Target, a Maribacter protein containing a response regulator receiver domain: MIQTIAIIDDDDIYRFASKRIINATNRTKNIQTYSNGEKAINFFEENLGHPHNLPDIIFLDLNMPIIDGWQFLDMFKLLKPKINKNIPIYIFSSSINPDDLIASKQIEEVSNYLVKPITEEKFLNIIDNLEIS

Starting binder, a 73-residue helical miniprotein: SLNLTPEQRRDFAKVAQTALLLGKSPEEVLRDWAESDDDSDDGRAALTKLRTFYAAYREDPEFRRELARRLAQ

Folding the sequences together gives this model.
């Protein structure tokens, strides 16, 4: 059971779909959604002293307007030392770009790089792998 | 034919694709999602779109026929 998941994706249909699909598994208690990376970073900065308000897992879209997923990762890296828990990030992208895949492997905070949409199978595989550790 | 904007056509395609991956019909997915009680500001924006699609699916034979054509590809 995961307490809180964050979904950061500018697409309102995919955010809604992801929220419904994940909730139907009954494997999480709370889902935060953000339409862009700036909103997510602002919330995390406001809650650095309240780690129970911060997500346990982040699902991140790379292709967002204004603050894209790469810029979010840069900003999150600066915040991470102030956060008193490990927050793995799973990238969900419209397609697999080999350069993006290689770049994502260089980022400690990124646990995997997957293709959208989030499905029950993809989500359960992620959760089951985290619970095995 | 249906009077959907290019944006509405892309949004509907996302619903249809998601339904296919879930092993469900687009009607089942639209009905389930449109009947959601998500009160968040974020959820309400998506629900407005989804409820429009569901109403069109139920009431417009041309919408249903267009959908069947897209899924046959």
């Amino acid at each position: 059971m995961i307490q809180t998941i964050a979904i950061i994706d500018d697409d309102d249909i995919y955010r809604f779909a992801s929220k419904r699909i994940i909730n139907a598994t009954n494997r999480t208690k709370n889902i935060q959604t953000y339409s862009n990376g700036e909103k997510a970073i602002n919330f995390f900065e406001e809650n650095l002293g309240h780690p129970h308000n911060l997500p346990d897992i982040i699902f991140l879209d790379l292709n967002m307007p204004i603050i894209d997923g790469w810029q979010f990762l840069d900003m999150f890296k600066l915040l991470k030392p102030k956060i008193n828990k490990n927050i793995p990030i799973y990238i969900f992208s419209s397609s697999i770009n080999p350069d993006d895949l290689i770049a994502s492997k260089q980022i400690e905070e990124v646990s995997n790089y997957l293709v959208k949409p989030i499905t029950e199978e993809k989500f359960l595989n992620i959760i089951d792998n985290l619970e095995i550790s | 034919s249906l009077n959907l904007t290019p944006e509405q056509r892309r949004d509907f395609a996302k619903v249809a694709q998601t339904a296919l991956l879930l092993g469900k019909s687009p009607e089942e997915v639209l009905r389930d999602w449109a009947e959601s009680d998500d009160d968040s500001d974020d959820g309400r924006a998506a629900l407005t779109k989804l409820r429009t699609f569901y109403a069109a699916y139920r009431e417009d034979p041309e919408f249903r026929r267009e959908l069947a054509r897209r899924l046959a590809q």

The target's site centers on a helix running from Asp12 to Ile21, with nonpolar and aromatic side chains between charged ones, and includes a nearby loop bearing Pro117. Nothing here has been made or tested; all structures and binding effects are computed. Each round mutates the reference, the best binder so far.

## Round 1

In p.Lys14Gly/p.Ser36Phe, the outgoing lysine pairs with target Asp11 and rests on target Ile13 and Tyr14; the serine touches target Arg20. Engineered into the reference, these mutations are predicted to loosen binding greatly. No reliable complex emerges, so lost charge pairing and added bulk remain only possible causes.

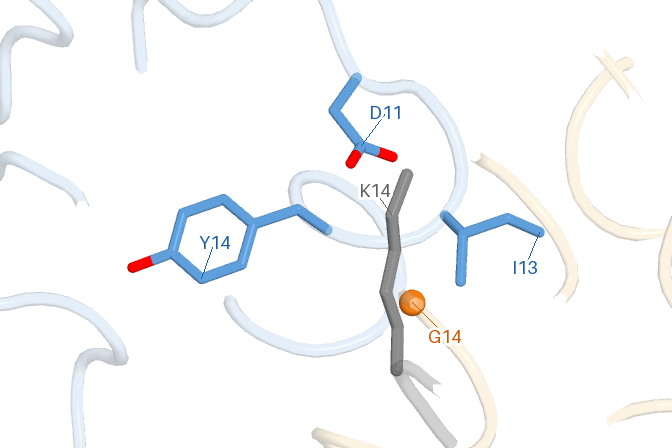
p.Lys14Gly beside target Asp11, Ile13 and Tyr14, with the old side chain gray, the new orange and target residues blue. Here and below, any dashes link polar atoms that lie close in one sampled model; only those that persist from model to model count as bonds in the text.

## Round 2

Before p.Thr18Ile/p.Leu21Arg/p.Ser36Ala, the threonine grazes target Tyr14 and Ile21, the leucine meets target Pro117, and the serine meets target Arg20. The variant is predicted to bind better and becomes the reference. Ile18 packs against target Tyr14 and Pro117, Arg21 hydrogen-bonds to target Lys116's backbone, and Ala36 retains the serine's contact. Fuller packing and the added bond may outweigh Arg21's proximity to positive target Lys122.

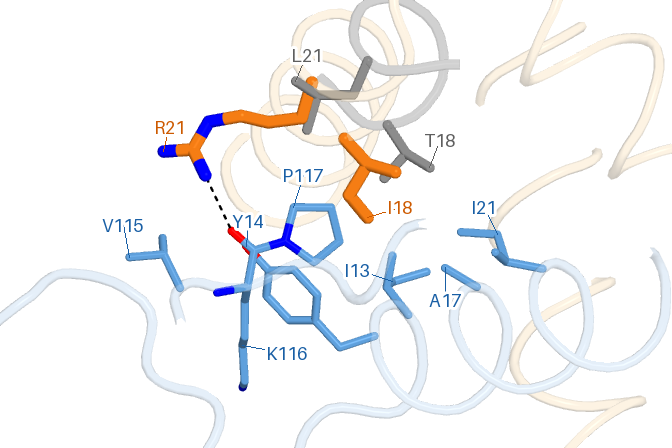
p.Leu21Arg and p.Thr18Ile near target Tyr14, Lys116 and Pro117.

## Round 3

p.Arg21Trp/p.Asp32Tyr replaces that backbone-binding arginine and an aspartate paired with target Arg20. The computed consequence for complex formation is a large loss. Both rings find packing partners, but the hydrogen bond and salt bridge disappear, and binder Ile18 leaves target Pro117. The new packing apparently cannot compensate.

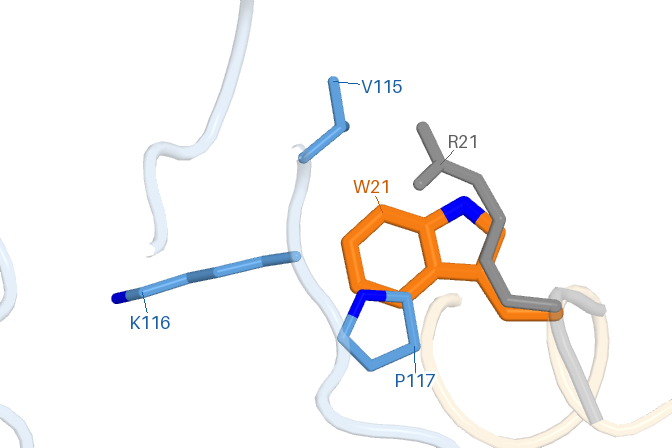
p.Arg21Trp beside target Val115, Lys116 and Pro117.

## Round 4

p.Lys14Asp/p.Leu47Met changes the lysine bridging to target Asp11 and a leucine lying on target Phe16. Introduced into the reference, the pair loosens predicted binding. Met47 keeps the leucine's contact, whereas Asp14 faces target Asp11 with a like charge, making repulsion the likelier cause.

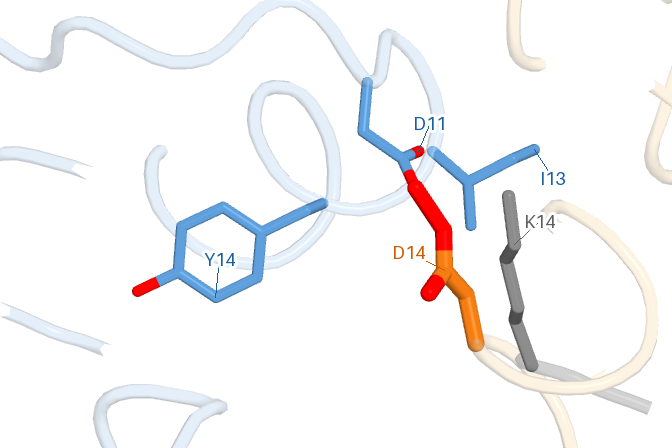
p.Lys14Asp beside target Asp11, Ile13 and Tyr14.

## Round 5

In p.Ile18Leu/p.Ala46Asn, the isoleucine sits against target Tyr14 and Pro117, and the alanine against target Phe16. The variant is expected to bind far worse. Its placement is too uncertain to interpret, though altered branching or a larger, polar group beside the phenyl ring could disturb the fit.

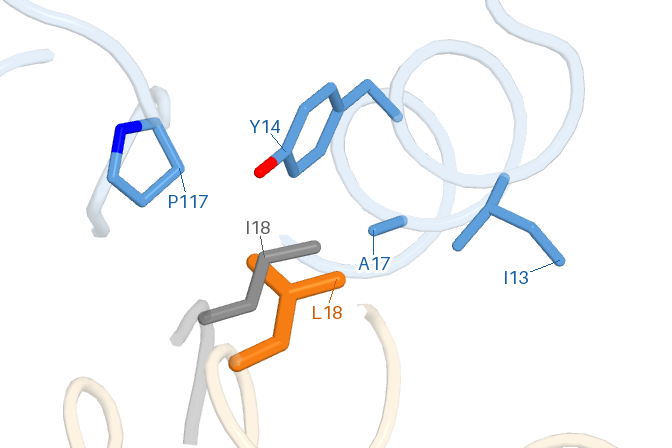
p.Ile18Leu near target Tyr14, Ala17 and Pro117.

## Round 6

p.Tyr54Leu/p.Arg70Leu alters residues in binder helices 3 and 4 that lack lasting contact with the target. The modelled effect on complex formation is negligible, and the reference stays. Neither leucine engages the target either, which probably explains the indifference.

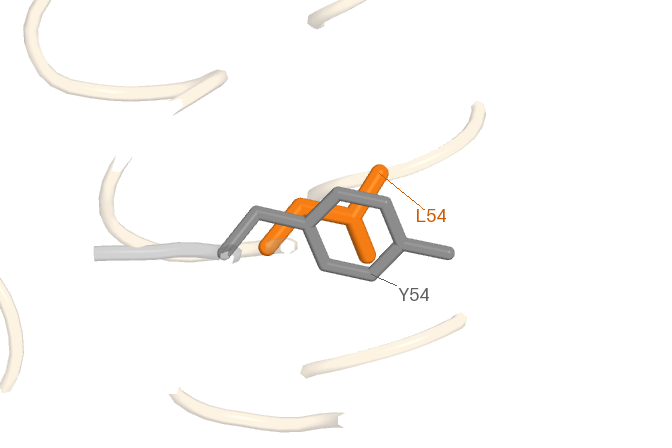
p.Tyr54Leu, with no target residue near enough to draw.

## Round 7

p.Lys14Phe/p.Asp32Leu replaces the charged partners of target Asp11 and Arg20. Built into the reference, these mutations are predicted to weaken binding severely. The model finds no convincing arrangement, plausibly because nonpolar side chains now confront charges at both ends of the target helix.

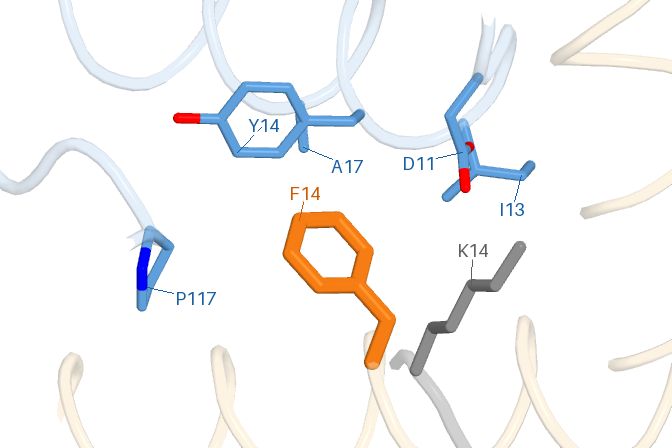
p.Lys14Phe near target Asp11, Ile13 and Tyr14.

## Round 8

Before p.Leu47Arg/p.Lys49Asn, the leucine covers target Phe16 and the lysine forms a salt bridge with target Asp12. The variant binds far worse in the prediction. No dependable complex results; putting charge on a nonpolar patch and removing it beside an acid could both contribute.

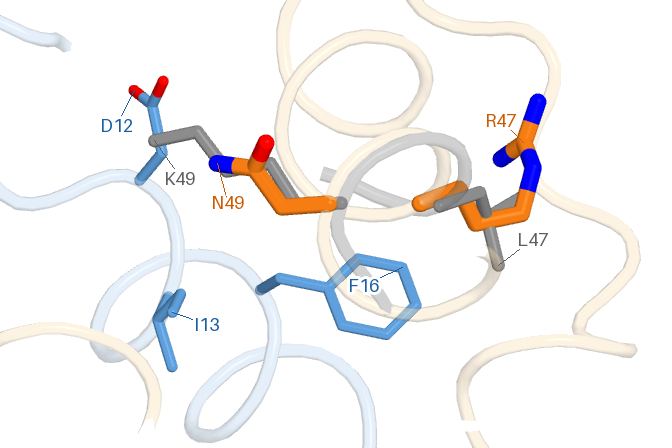
p.Lys49Asn and p.Leu47Arg near target Asp12, Ile13 and Phe16.

## Round 9

p.Asp32Trp/p.Trp33Phe changes neighbors in binder helix 2: the aspartate pairs with target Arg20, and the tryptophan covers target Phe16, Ala17 and Arg20. The predicted consequence is a gain, and both mutations are kept. Phe33 preserves those contacts, while Trp32 spreads over target Arg20, Ile21 and Ala24, with a backbone hydrogen bond to that arginine. Broader packing may repay the lost salt bridge, or the smaller ring may fit better.

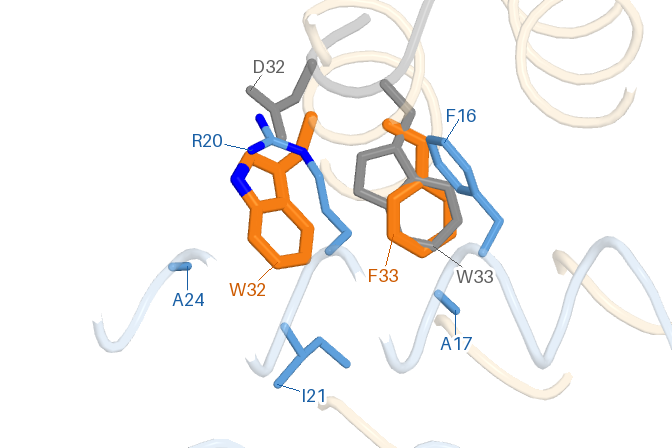
p.Trp33Phe and p.Asp32Trp against target Phe16, Ala17, Arg20, Ile21 and Ala24.

## Round 10

p.Trp32Met/p.Gly43Phe replaces that spreading tryptophan and a helix 3 glycine that only brushes target Phe16. Engineered into the reference, the pair loosens modelled binding. Phe43 reaches target Arg15, Phe16, Lys19 and Thr33, but Met32 keeps only the backbone bond, and binder Asp42 loses its salt bridge to target Arg15. The rigid ring may be displacing its neighbors.

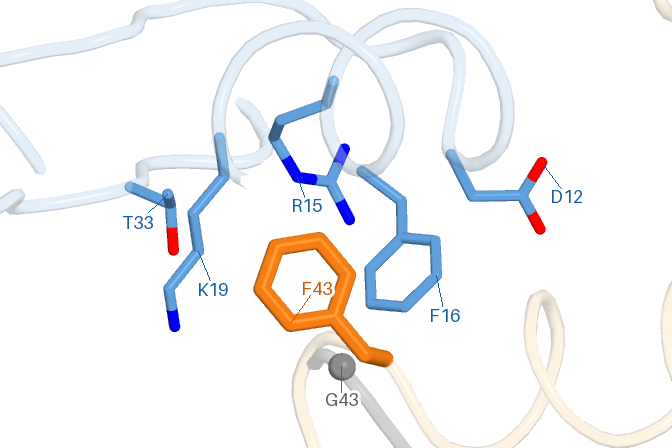
p.Gly43Phe among target Arg15, Phe16, Lys19 and Thr33.

## Round 11

In p.Asp11Leu/p.Ile18Leu/p.Ala46Leu, the aspartate touches target Ile13 near the like-charged target Asp12, the isoleucine meets target Tyr14 and Pro117, and the alanine meets target Asp12 and Phe16. The variant is predicted to bind much worse. The leucines retain this packing and remove the repulsion, so their contacts do not explain the result. Crowding at binder position 46 is one possibility.

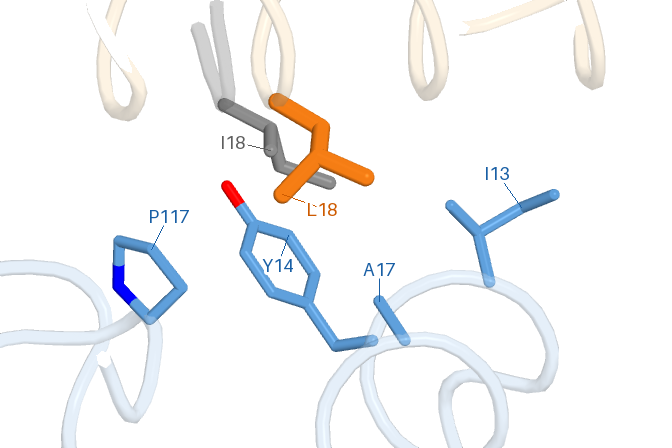
p.Ile18Leu beside target Ile13, Tyr14 and Pro117.

## Round 12

p.Phe33Trp/p.Ala36Ser/p.Lys49Arg restores two starting residues at positions facing target Phe16 and Arg20, and lengthens the partner of target Asp12. The computed consequence is a large loss. Trp33 trades target Arg20 for Ile13, yet Ser36 hydrogen-bonds to that arginine and Arg49 keeps the salt bridge. These contacts offer no clear explanation, although the larger ring may fit poorly beside binder Trp32.

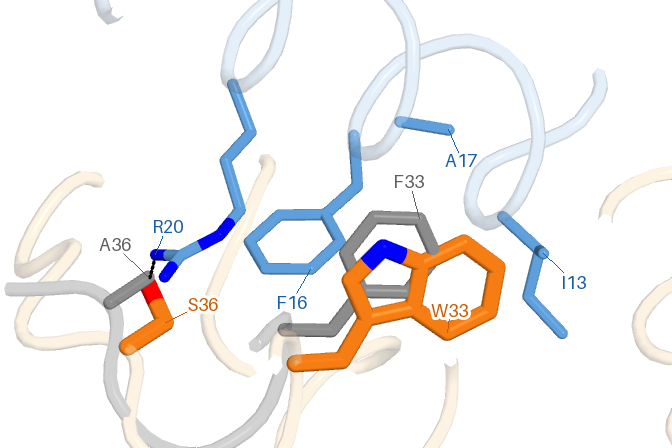
p.Phe33Trp and p.Ala36Ser near target Ile13, Phe16, Ala17 and Arg20.

## Round 13

p.Phe12Gln/p.Gln17His changes a phenylalanine with no steady target partner and a glutamine hydrogen-bonded to target Tyr14. Added to the reference, these mutations tighten predicted binding and are carried forward. His17 keeps the bond, packs on target Tyr14 and Ser94, and hydrogen-bonds to that serine's backbone. Its polar ring plausibly helps, though Gln12, still without a partner, could act indirectly.

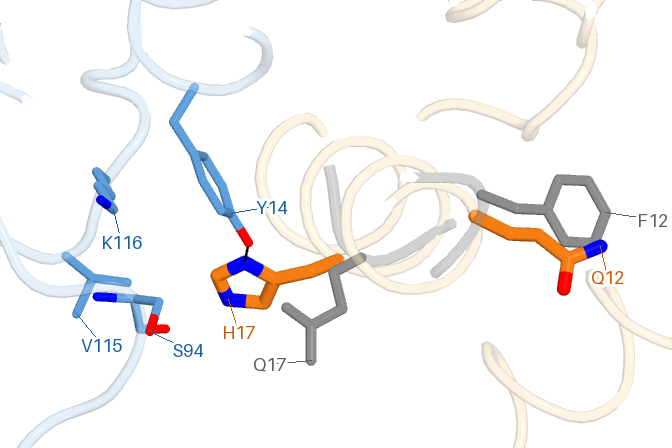
p.Gln17His and p.Phe12Gln, with target Tyr14, Ser94, Val115 and Lys116.

## Round 14

p.Ala46Gly/p.Lys49Asn shortens an alanine touching target Asp12 and Phe16 and the lysine paired with that same aspartate. The variant is expected to bind far worse. Gly46 scarcely reaches the target and Asn49 makes no stable contact. Helix 3 probably loses its grip here, and glycine may also destabilize the helix itself.

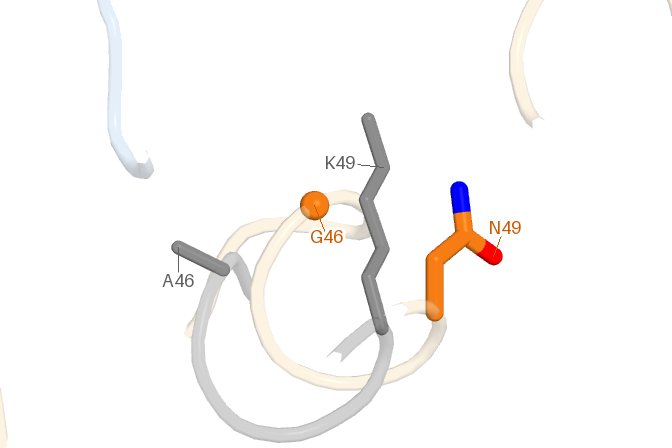
p.Ala46Gly and p.Lys49Asn, with the old binder laid onto the new pose and no target residue near enough to draw.

## Round 15

Before p.Trp32Asp/p.Gly43Met, the tryptophan lies on target Arg20 and Ile21, and the glycine skims target Phe16. The modelled consequence is a gain, giving a new reference. Asp32 recovers the salt bridge to target Arg20, and Met43 packs against target Arg15, Phe16, Lys19 and Thr33. Unlike in round 10, binder Asp42 keeps its salt bridge, suggesting that flexible methionine fills this space more comfortably than phenylalanine.

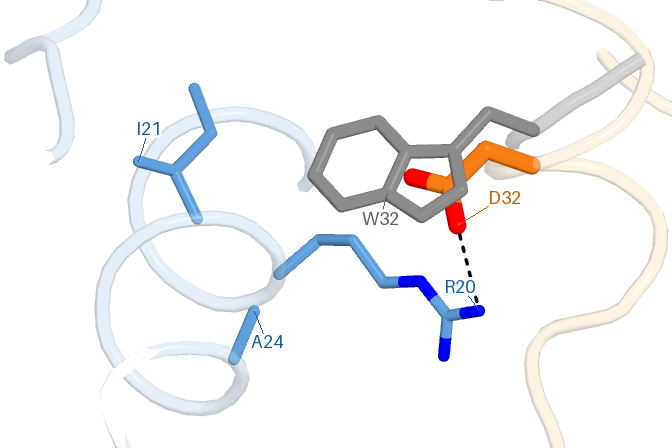
p.Trp32Asp beside target Arg20, Ile21 and Ala24.

## Round 16

In p.Arg21Glu/p.Phe33Leu, the arginine now hydrogen-bonds to the target backbone at Val115 and Pro117, while the phenylalanine covers target Phe16, Ala17 and Arg20. Engineered into the reference, the pair loosens predicted binding. Leu33 keeps its partners, but Glu21 merely touches target Pro117, and binder His17 leaves target Ser94. Glutamate cannot donate hydrogen bonds to backbone carbonyls, a likely part of the cost.

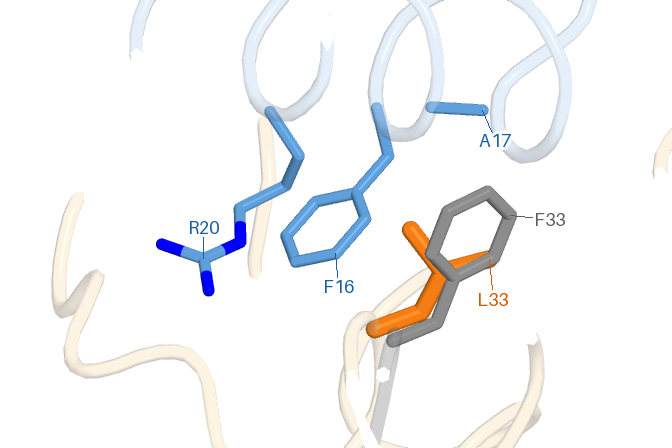
p.Phe33Leu against target Phe16, Ala17 and Arg20.

## What the predictions favor

The best design comes from round 15 and is predicted to bind far better than the start, with a confidently modelled interface: SLNLTPEQRRDQAKVAHIALRLGKSPEEVLRDFAEADDDSDDMRAALTKLRTFYAAYREDPEFRRELARRLAQ

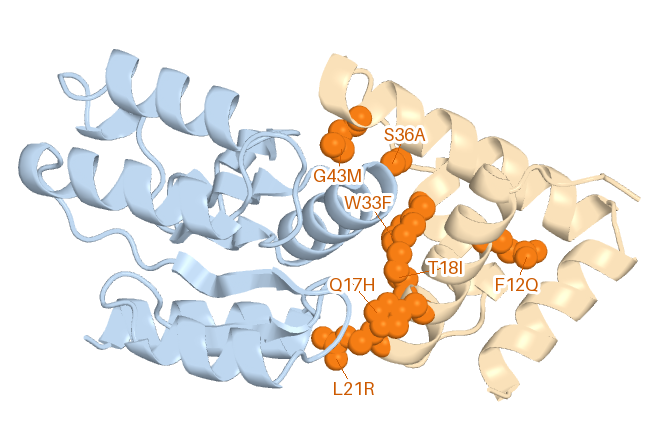
The final complex, with the target pale blue, the binder pale orange and side chains differing from the start as orange spheres.

Because mutations arrive in groups, preferences at single positions are inferences. The predictions favor a nonpolar cover for target Phe16, supplied by binder Phe33, Ala36, Met43, Ala46, Leu47 and Leu50. Size seems to matter: position 43 accommodates a long, flexible chain, whereas every variant replacing Ala46 fares much worse.

Around this core they favor complementary charges, with binder Lys14 and Lys49 meeting target Asp11 and Asp12, and binder Asp42, Asp38 and Asp32 meeting target Arg15, Lys19 and Arg20. Position 32 also accepts tryptophan, alongside Phe33. On helix 1, they favor branched Ile18 against target Tyr14 and Pro117, with hydrogen-bonding His17 and Arg21 reaching the target backbone.

The changes to avoid, on this computed evidence, are removing the positive charge at binder positions 14, 21 or 49, substituting leucine for Ile18, and placing charged or larger polar side chains at positions 46 and 47, against target Phe16.